The target was a sporulation and cell division protein of the SsgA family, from Pseudonocardiaceae.

Target sequence: MAANTVRQERFIDLLSERAPVLSRWSYSPDEPYSITVEFQTSPDDWITWVFARDLLLAGLQAPAGVGDVRFVPFEDEGDRLLLFQVESDQGRASWFLNRDDAEEFATMTLDAVPVGAESEHFDMDALIAGLTDV

Starting minibinder sequence: SERLREALREFRENPGDMDLLVAAVRELIEQAEREGKELPSGIPKVDPDNLNFSQLMFAFTELVKILSQ

The two are predicted to dock like this:
Amino acid sequence: MAANTVRQERFIDLLSERAPVLSRWSYSPDEPYSITVEFQTSPDDWITWVFARDLLLAGLQAPAGVGDVRFVPFEDEGDRLLLFQVESDQGRASWFLNRDDAEEFATMTLDAVPVGAESEHFDMDALIAGLTDV
Amino acid sequence: SERLREALREFRENPGDMDLLVAAVRELIEQAEREGKELPSGIPKVDPDNLNFSQLMFAFTELVKILSQ
Repeated sequence: MAANTVRQERFIDLLSERAPVLSRWSYSPDEPYSITVEFQTSPDDWITWVFARDLLLAGLQAPAGVGDVRFVPFEDEGDRLLLFQVESDQGRASWFLNRDDAEEFATMTLDAVPVGAESEHFDMDALIAGLTDV
Repeated sequence: SERLREALREFRENPGDMDLLVAAVRELIEQAEREGKELPSGIPKVDPDNLNFSQLMFAFTELVKILSQ
């Protein structure tokens, strides 16, 4: 049910941009292993990234990466930050997030679905039913 | 494909089996490549063997979603 979706909106700094970028973070218990992030590229356009929740949880503690996605916690002049980085054949994009905000979002997802309880929310039959070549 | 269908069936019957999950993810990746679909962020392009259970379940979920479009 969409009513259980965990959401957070925050302005973040994109290294290649001078202005803050609005981001939308979301987590649905129905997809308990996944986090979705949307970044606003223009007033009407958003770009979407999806990554493992486990990667965010690990990245809040120490540098962590899987595939094209990487998180690195750090401090800069007393500010607690989290580097979010995505790499592709077309280049690398990097964002700095407030680490306290990222920790808050992670906590909200864990309140909805604790680590180890993901399978209780995962309906494999429903997911597989969407495949067109069954 | 028949290999994908069989891998999914075996994993559904044993959803805690790490080897079956790896096999299912591998078949999903191969099917996505055959259909010309771009793989989701955060998924290794060639080797699911280095992923932990949570990461494999993430990959499984996102690959099924891509193939369901």

Every structure and every effect on binding described here was predicted by computation, not measured.

## Trial 1: Phe60 and Val64

Mutating phenylalanine 60 to leucine and valine 64 to glutamine, both in the binder's third helix, left predicted affinity essentially unchanged. Phe60 had rested against target Phe122, Met124, Leu127 and Ile128, whereas the smaller leucine reached only Met124 and Leu127. Gln64 kept the valine's contacts with target Leu127 and Leu131. This hydrophobic, largely helical surface apparently tolerated some repacking. The starting sequence remained the working design.

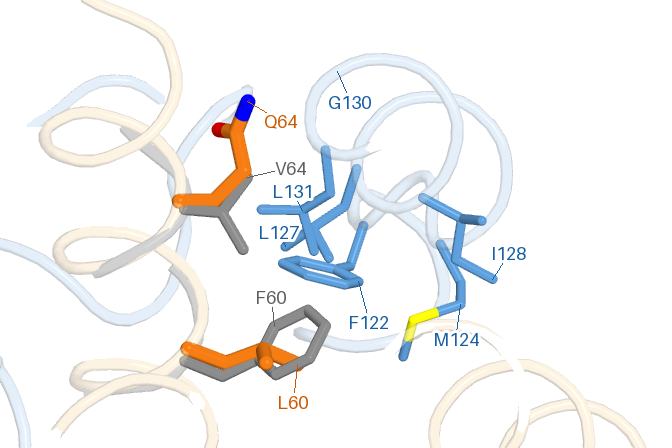
Phenylalanine 60 to leucine and valine 64 to glutamine beside target Phe122, Met124, Leu127, Ile128 and Leu131, with old side chains in gray, new ones in orange and target residues in blue. In every panel, a dashed line is a polar contact in that particular model; the text goes by what most predictions agree on, which may be fewer bonds.

## Trial 2: Arg12

Changing arginine 12 to valine, in the first helix, made no appreciable difference in silico and was not kept. The arginine had formed a salt bridge with target Asp125 and lain against Met124 and Ile128. Valine retained only the Met124 contact, so the salt bridge seemed dispensable.

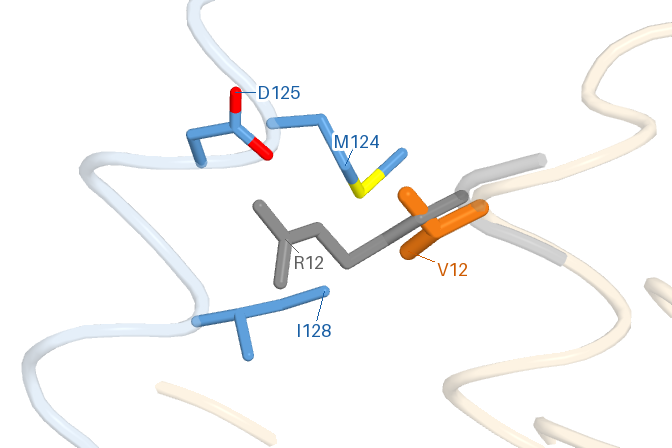
Arginine 12 to valine, with target Met124, Asp125 and Ile128.

## Trial 3: Arg12 and Glu62

With arginine 12 to isoleucine and glutamate 62 to glutamine, the variant performed on a par with the working design in silico. Ile12 touched only target Ile128. In the third helix, Gln62 preserved a hydrogen bond to target Ser34 and removed a negative charge near Glu31, but lost contact with Val50. Gains and losses may have cancelled, and neither mutation was retained.

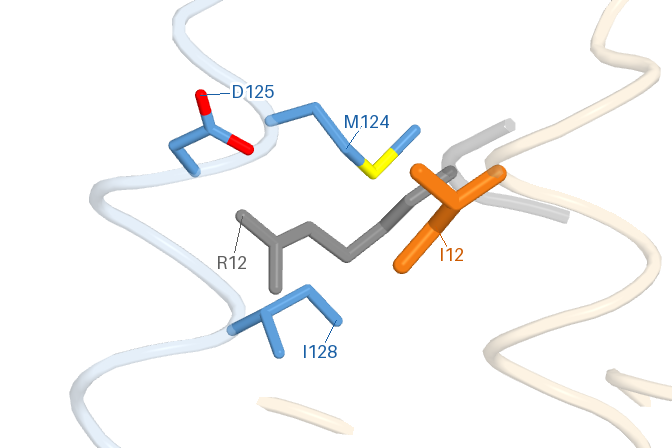
Arginine 12 to isoleucine, with target Met124, Asp125 and Ile128.

## Trial 4: Phe53

The mutation of phenylalanine 53 to aspartate was expected to leave affinity much as it was. This third-helix residue had only grazed target Tyr33, and aspartate made no lasting contact. Even a drastic change of chemistry evidently mattered little at the fringe of the interface. The working design kept Phe53.

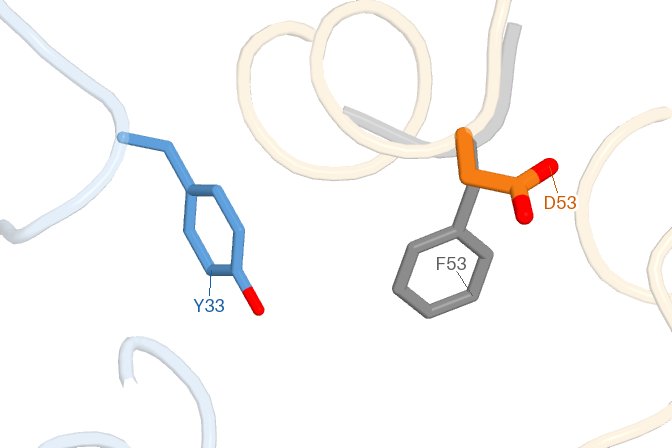
Phenylalanine 53 to aspartate, with target Tyr33.

## Trial 5: Ser1

Mutating serine 1 to tyrosine, at the binder's amino terminus, was expected to reduce affinity and was rejected. Serine had brushed target Asp133, and tyrosine only brushed Leu131, which explained little. The cost may have arisen elsewhere: binder Arg5 lost its hydrogen bond to the backbone of target Val134, and binder Glu62 disengaged from target Ser34 and Val50.

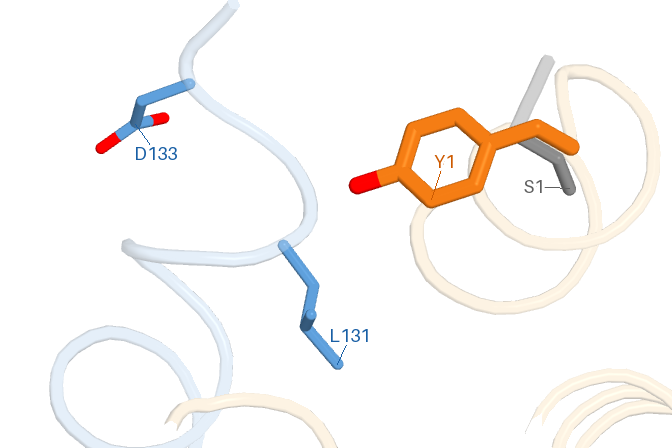
Serine 1 to tyrosine, with target Leu131 and Asp133.

## Trial 6: Leu8 and Val64

The combination of leucine 8 to phenylalanine and valine 64 to methionine underperformed in silico and was dropped. In the first helix, Phe8 packed against target Ile128 and Leu131, which leucine had scarcely reached. Met64 added Ile128 to its contacts with Leu127 and Leu131. Meanwhile, binder Arg5 let go of target Val134, and binder Lys65 stopped packing against target Glu31. Two larger side chains converging on one patch may have crowded it, though neither could be blamed individually.

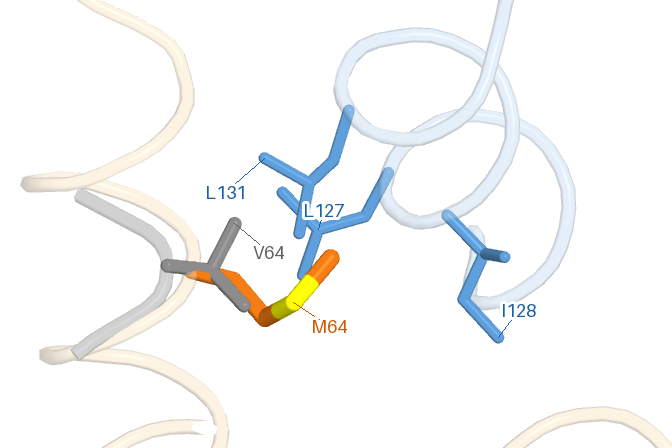
Valine 64 to methionine, with target Leu127, Ile128 and Leu131.

## Trial 7: Glu35 and Ser41

Together, glutamate 35 to arginine and serine 41 to proline were expected to enhance affinity, and the variant became the working design. In the second helix, Glu35 had placed a negative charge near target Asp133; arginine turned that unfavorable pairing into a salt bridge. In the following loop, Ser41 had packed only against target Trp49. Proline also reached Val69 and Val86, and its backbone hydrogen-bonded to that of Asp68. Its rigid, nonpolar ring plausibly suited these hydrophobic strand residues, but the trial did not separate the two contributions.

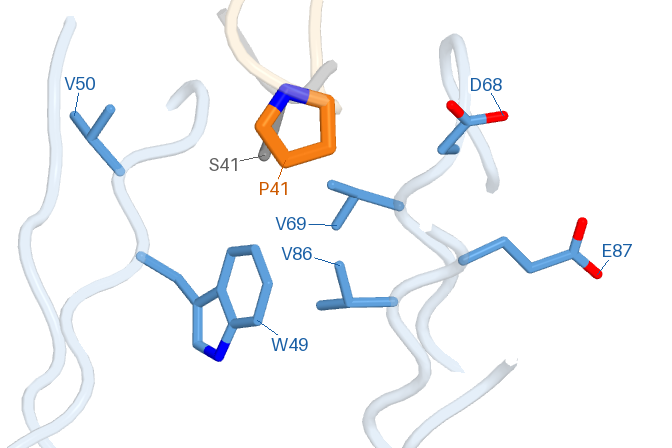
Serine 41 to proline, with target Trp49, Val50, Asp68, Val69, Val86 and Glu87.

## Trial 8: Asn52 and Phe60

A variant carrying asparagine 52 to histidine and phenylalanine 60 to aspartate underperformed severely in silico and was discarded. No reliable binding arrangement emerged, so new contacts could not be assigned. Asn52, just before the third helix, had hydrogen-bonded to target Asp54, while Phe60 had occupied the hydrophobic patch around target Met124 and Ile128. Leucine had been tolerated at position 60, but burying a carboxylate there would probably be costly. The histidine may also have contributed.

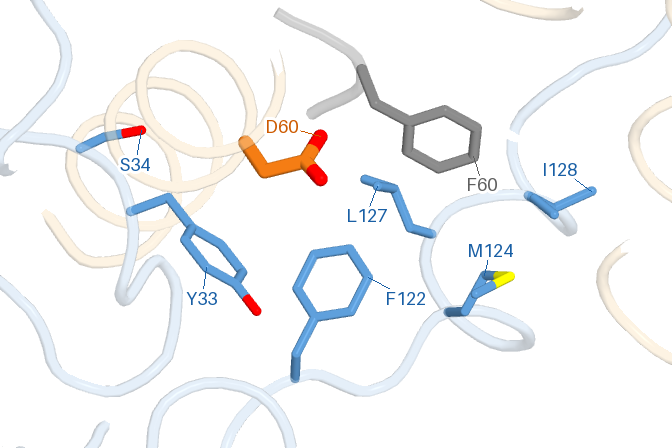
Phenylalanine 60 to aspartate, with the variant superimposed on the earlier design's pose near target Phe122, Met124, Leu127 and Ile128.

## Trial 9: Asn52 and Gln55

Predicted affinity fell when asparagine 52 to serine was paired with glutamine 55 to glutamate, and neither was adopted. Ser52 maintained the hydrogen bond to target Asp54. Gln55, early in the third helix, had also hydrogen-bonded to Asp54, but glutamate set a like charge beside it while packing against target Val66. Exchanging a hydrogen-bond donor for a repelling carboxylate was the likelier cause.

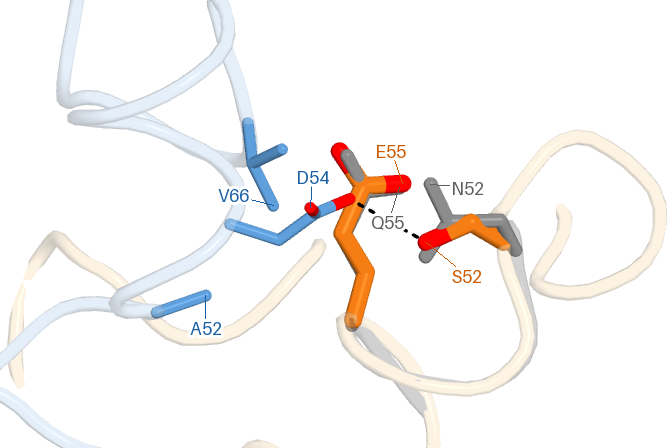
Glutamine 55 to glutamate and asparagine 52 to serine, with target Ala52, Asp54 and Val66.

## Trial 10: Gly42

The mutation of glycine 42 to serine outperformed the working design in silico and was carried forward. This loop glycine had made only glancing contact with target Val66 and Val69. Serine hydrogen-bonded to the backbone of target Val50 and nestled against Phe51 and Val69, while binder Pro40 gained a contact with Val50. A small polar side chain apparently fitted the space and helped fasten the loop to the target strand.

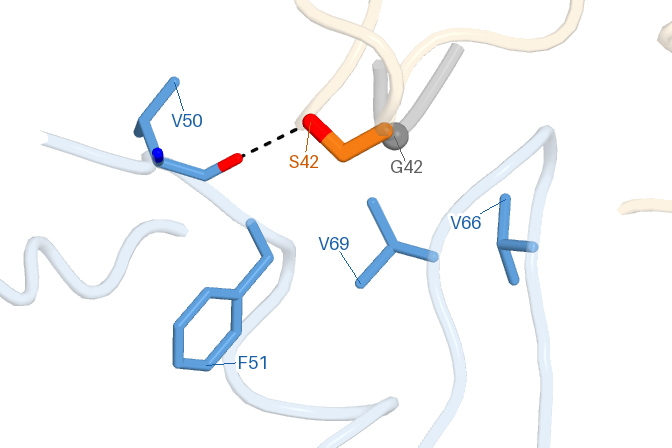
Glycine 42 to serine, with target Val50, Phe51, Val66 and Val69.

## Trial 11: Glu62 and Lys65

Introducing glutamate 62 to aspartate and lysine 65 to isoleucine, both in the third helix, was expected to reduce affinity. The shorter Asp62 retained the negative charge but lost the contacts with target Ser34 and Val50. Ile65 hardly reached the target and could not replace the lysine's salt bridge with target Glu31. Binder Arg35 also lost its salt bridge to target Asp133. Any of these losses could have mattered, and the working design stood.

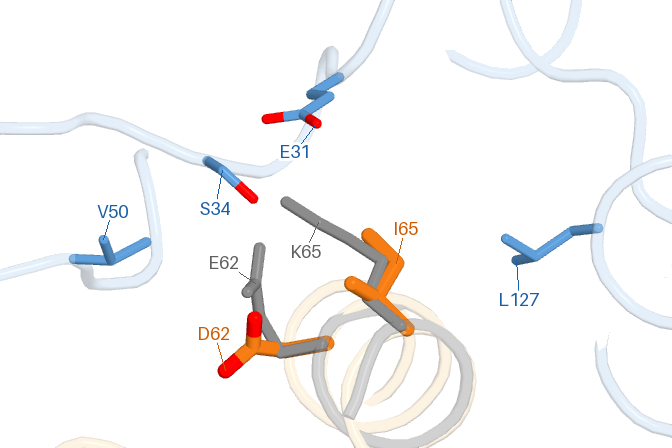
Glutamate 62 to aspartate and lysine 65 to isoleucine, with target Glu31, Ser34, Val50 and Leu127.

## Trial 12: Arg12 and Pro41

Arginine 12 to aspartate, combined with proline 41 to glutamine, was expected to reduce affinity sharply and was abandoned. The binder settled into a different pose. Asp12 lacked the salt bridge to target Asp125; it touched Met124, hydrogen-bonded to Tyr33 and lay near the like-charged Glu118. Gln41 held none of the proline's contacts. Since uncharged replacements for Arg12 had been tolerated, the new negative charge, the loss of the proline, or both were probably responsible.

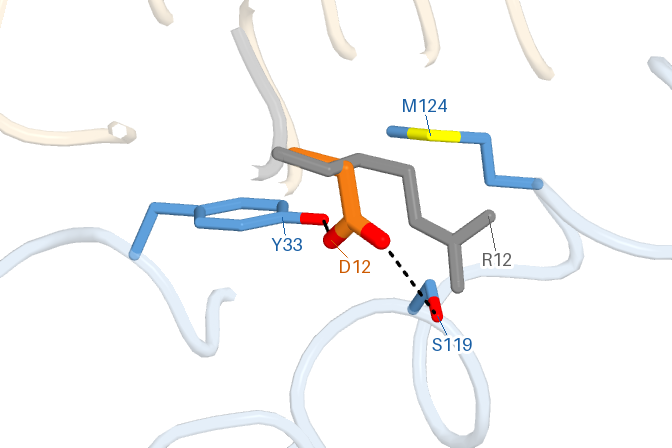
Arginine 12 to aspartate, with the previous binder superimposed on the variant's pose near target Tyr33, Ser119 and Met124.

## Trial 13: Glu62

Changing glutamate 62 to methionine had little effect on predicted affinity, and the mutation was not kept. Methionine still packed against target Val50 and removed the like charge near Glu31, but gave up the hydrogen bond to Ser34. The trade appeared roughly even.

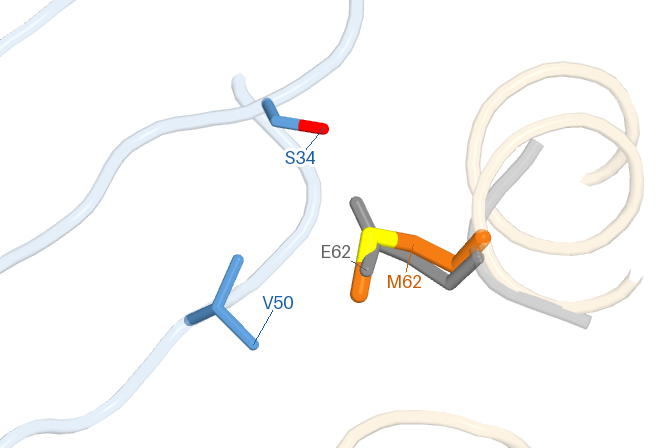
Glutamate 62 to methionine, with target Ser34 and Val50.

## Trial 14: Pro44 and Glu62

With proline 44 to arginine and glutamate 62 to leucine, the variant outperformed the working design in silico and replaced it. Pro44, in the loop, had rested on target Val66. Arginine instead formed a salt bridge with target Asp68 and hydrogen-bonded to the backbone of Glu87, while binder Val46 picked up a contact with Val66. Leu62 behaved like the earlier methionine, keeping target Val50 while shedding the charge and the Ser34 hydrogen bond. Because methionine had made little difference, the arginine's match to this acidic region was the more plausible source of the gain, although it was never tested alone.

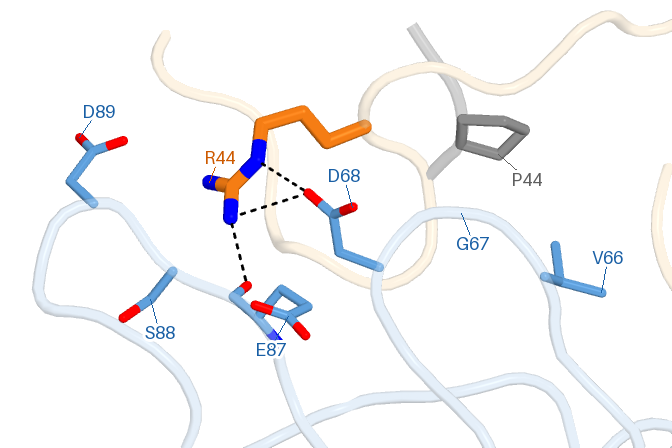
Proline 44 to arginine, with target Val66, Asp68, Glu87 and Asp89.

## Trial 15: Phe58 and Val64

The pairing of phenylalanine 58 to tyrosine with valine 64 to serine underperformed in silico and was set aside. In the third helix, Tyr58 kept the phenylalanine's contacts with target Tyr33, Ser34, Val50, Phe51 and Ala52, and added hydrogen bonds to the backbone of Val50 and Phe51. Ser64 still touched target Leu127 and Leu131. The contacts thus offered no clear explanation. Burying a hydroxyl may have cost more than it returned, or serine may have covered the leucines less well than valine or glutamine.

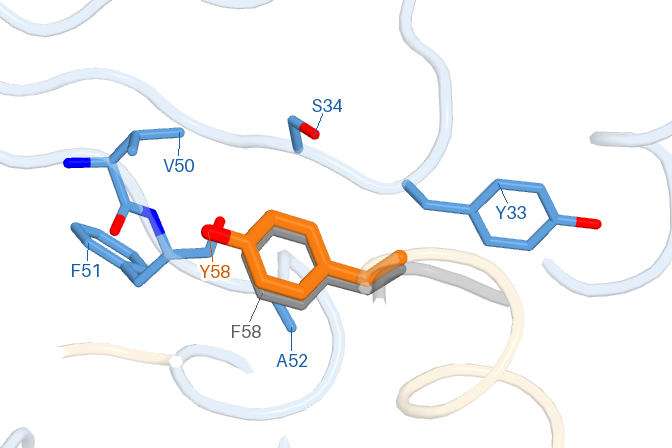
Phenylalanine 58 to tyrosine, with target Tyr33, Ser34, Val50, Phe51 and Ala52.

## Trial 16: Leu4 and Ser68

Mutating leucine 4 to tyrosine and serine 68 to asparagine left expected affinity about level, and neither was retained. In the first helix, Leu4 had no persistent target contact, and tyrosine merely skimmed target Leu131. At the end of the third helix, Asn68 lay as loosely against target Leu127, Gly130 and Leu131 as serine had. Both positions appeared peripheral.

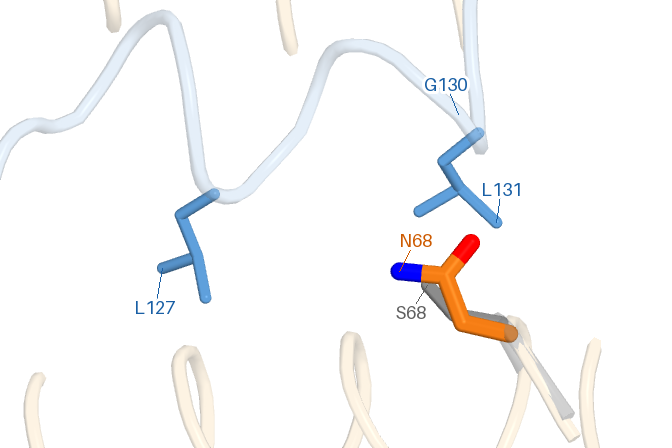
Serine 68 to asparagine, with target Leu127, Gly130 and Leu131.

## The resulting design

The best design came from trial 14 and carried glutamate 35 to arginine, serine 41 to proline, glycine 42 to serine, proline 44 to arginine and glutamate 62 to leucine. It far outperformed the starting design in silico, and its interface was predicted with confidence.

Final sequence: SERLREALREFRENPGDMDLLVAAVRELIEQAERRGKELPPSIRKVDPDNLNFSQLMFAFTLLVKILSQ

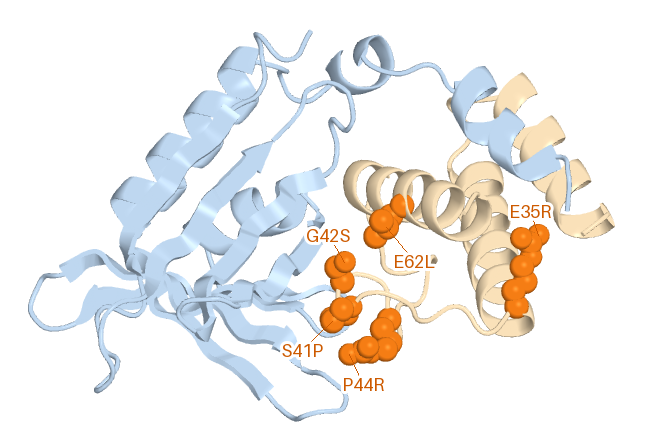
The whole final complex, with the target in pale blue, the binder in pale orange and side chains that differ from the start as orange spheres.

## What the predictions favored

The binder's third helix supplied the nonpolar core of the interface. Phe58 lay against target Tyr33 and the strand from Val50 to Ala52, with Leu62 also on Val50. Met57, Phe60, Thr61, Val64 and Leu67 covered the target surface from Phe122 to Leu131. Around this core, the predictions favored neutral hydrogen-bond donors at binder positions 52 and 55 for target Asp54, and lysine at 65 for target Glu31.

The gains all involved the binder loop preceding that helix. There the predictions favored proline at 41 against target Trp49 and Val86, serine at 42 for the Val50 backbone, and arginine at 44 for Asp68. Binder Arg35 removed a like-charge pairing with target Asp133, although in the final model it packed against Val134 rather than forming a salt bridge. Binder positions 12 and 62 accepted several uncharged side chains.

The predictions disfavored variants that put new carboxylates beside the target's acidic residues or into its hydrophobic patch, removed Pro41 or Lys65, enlarged positions 8 and 64 together, or put tyrosine at position 1. Most of these lessons rested on paired mutations. Extra contacts alone did not guarantee better predicted affinity, as the variants carrying Phe8 and Tyr58 showed.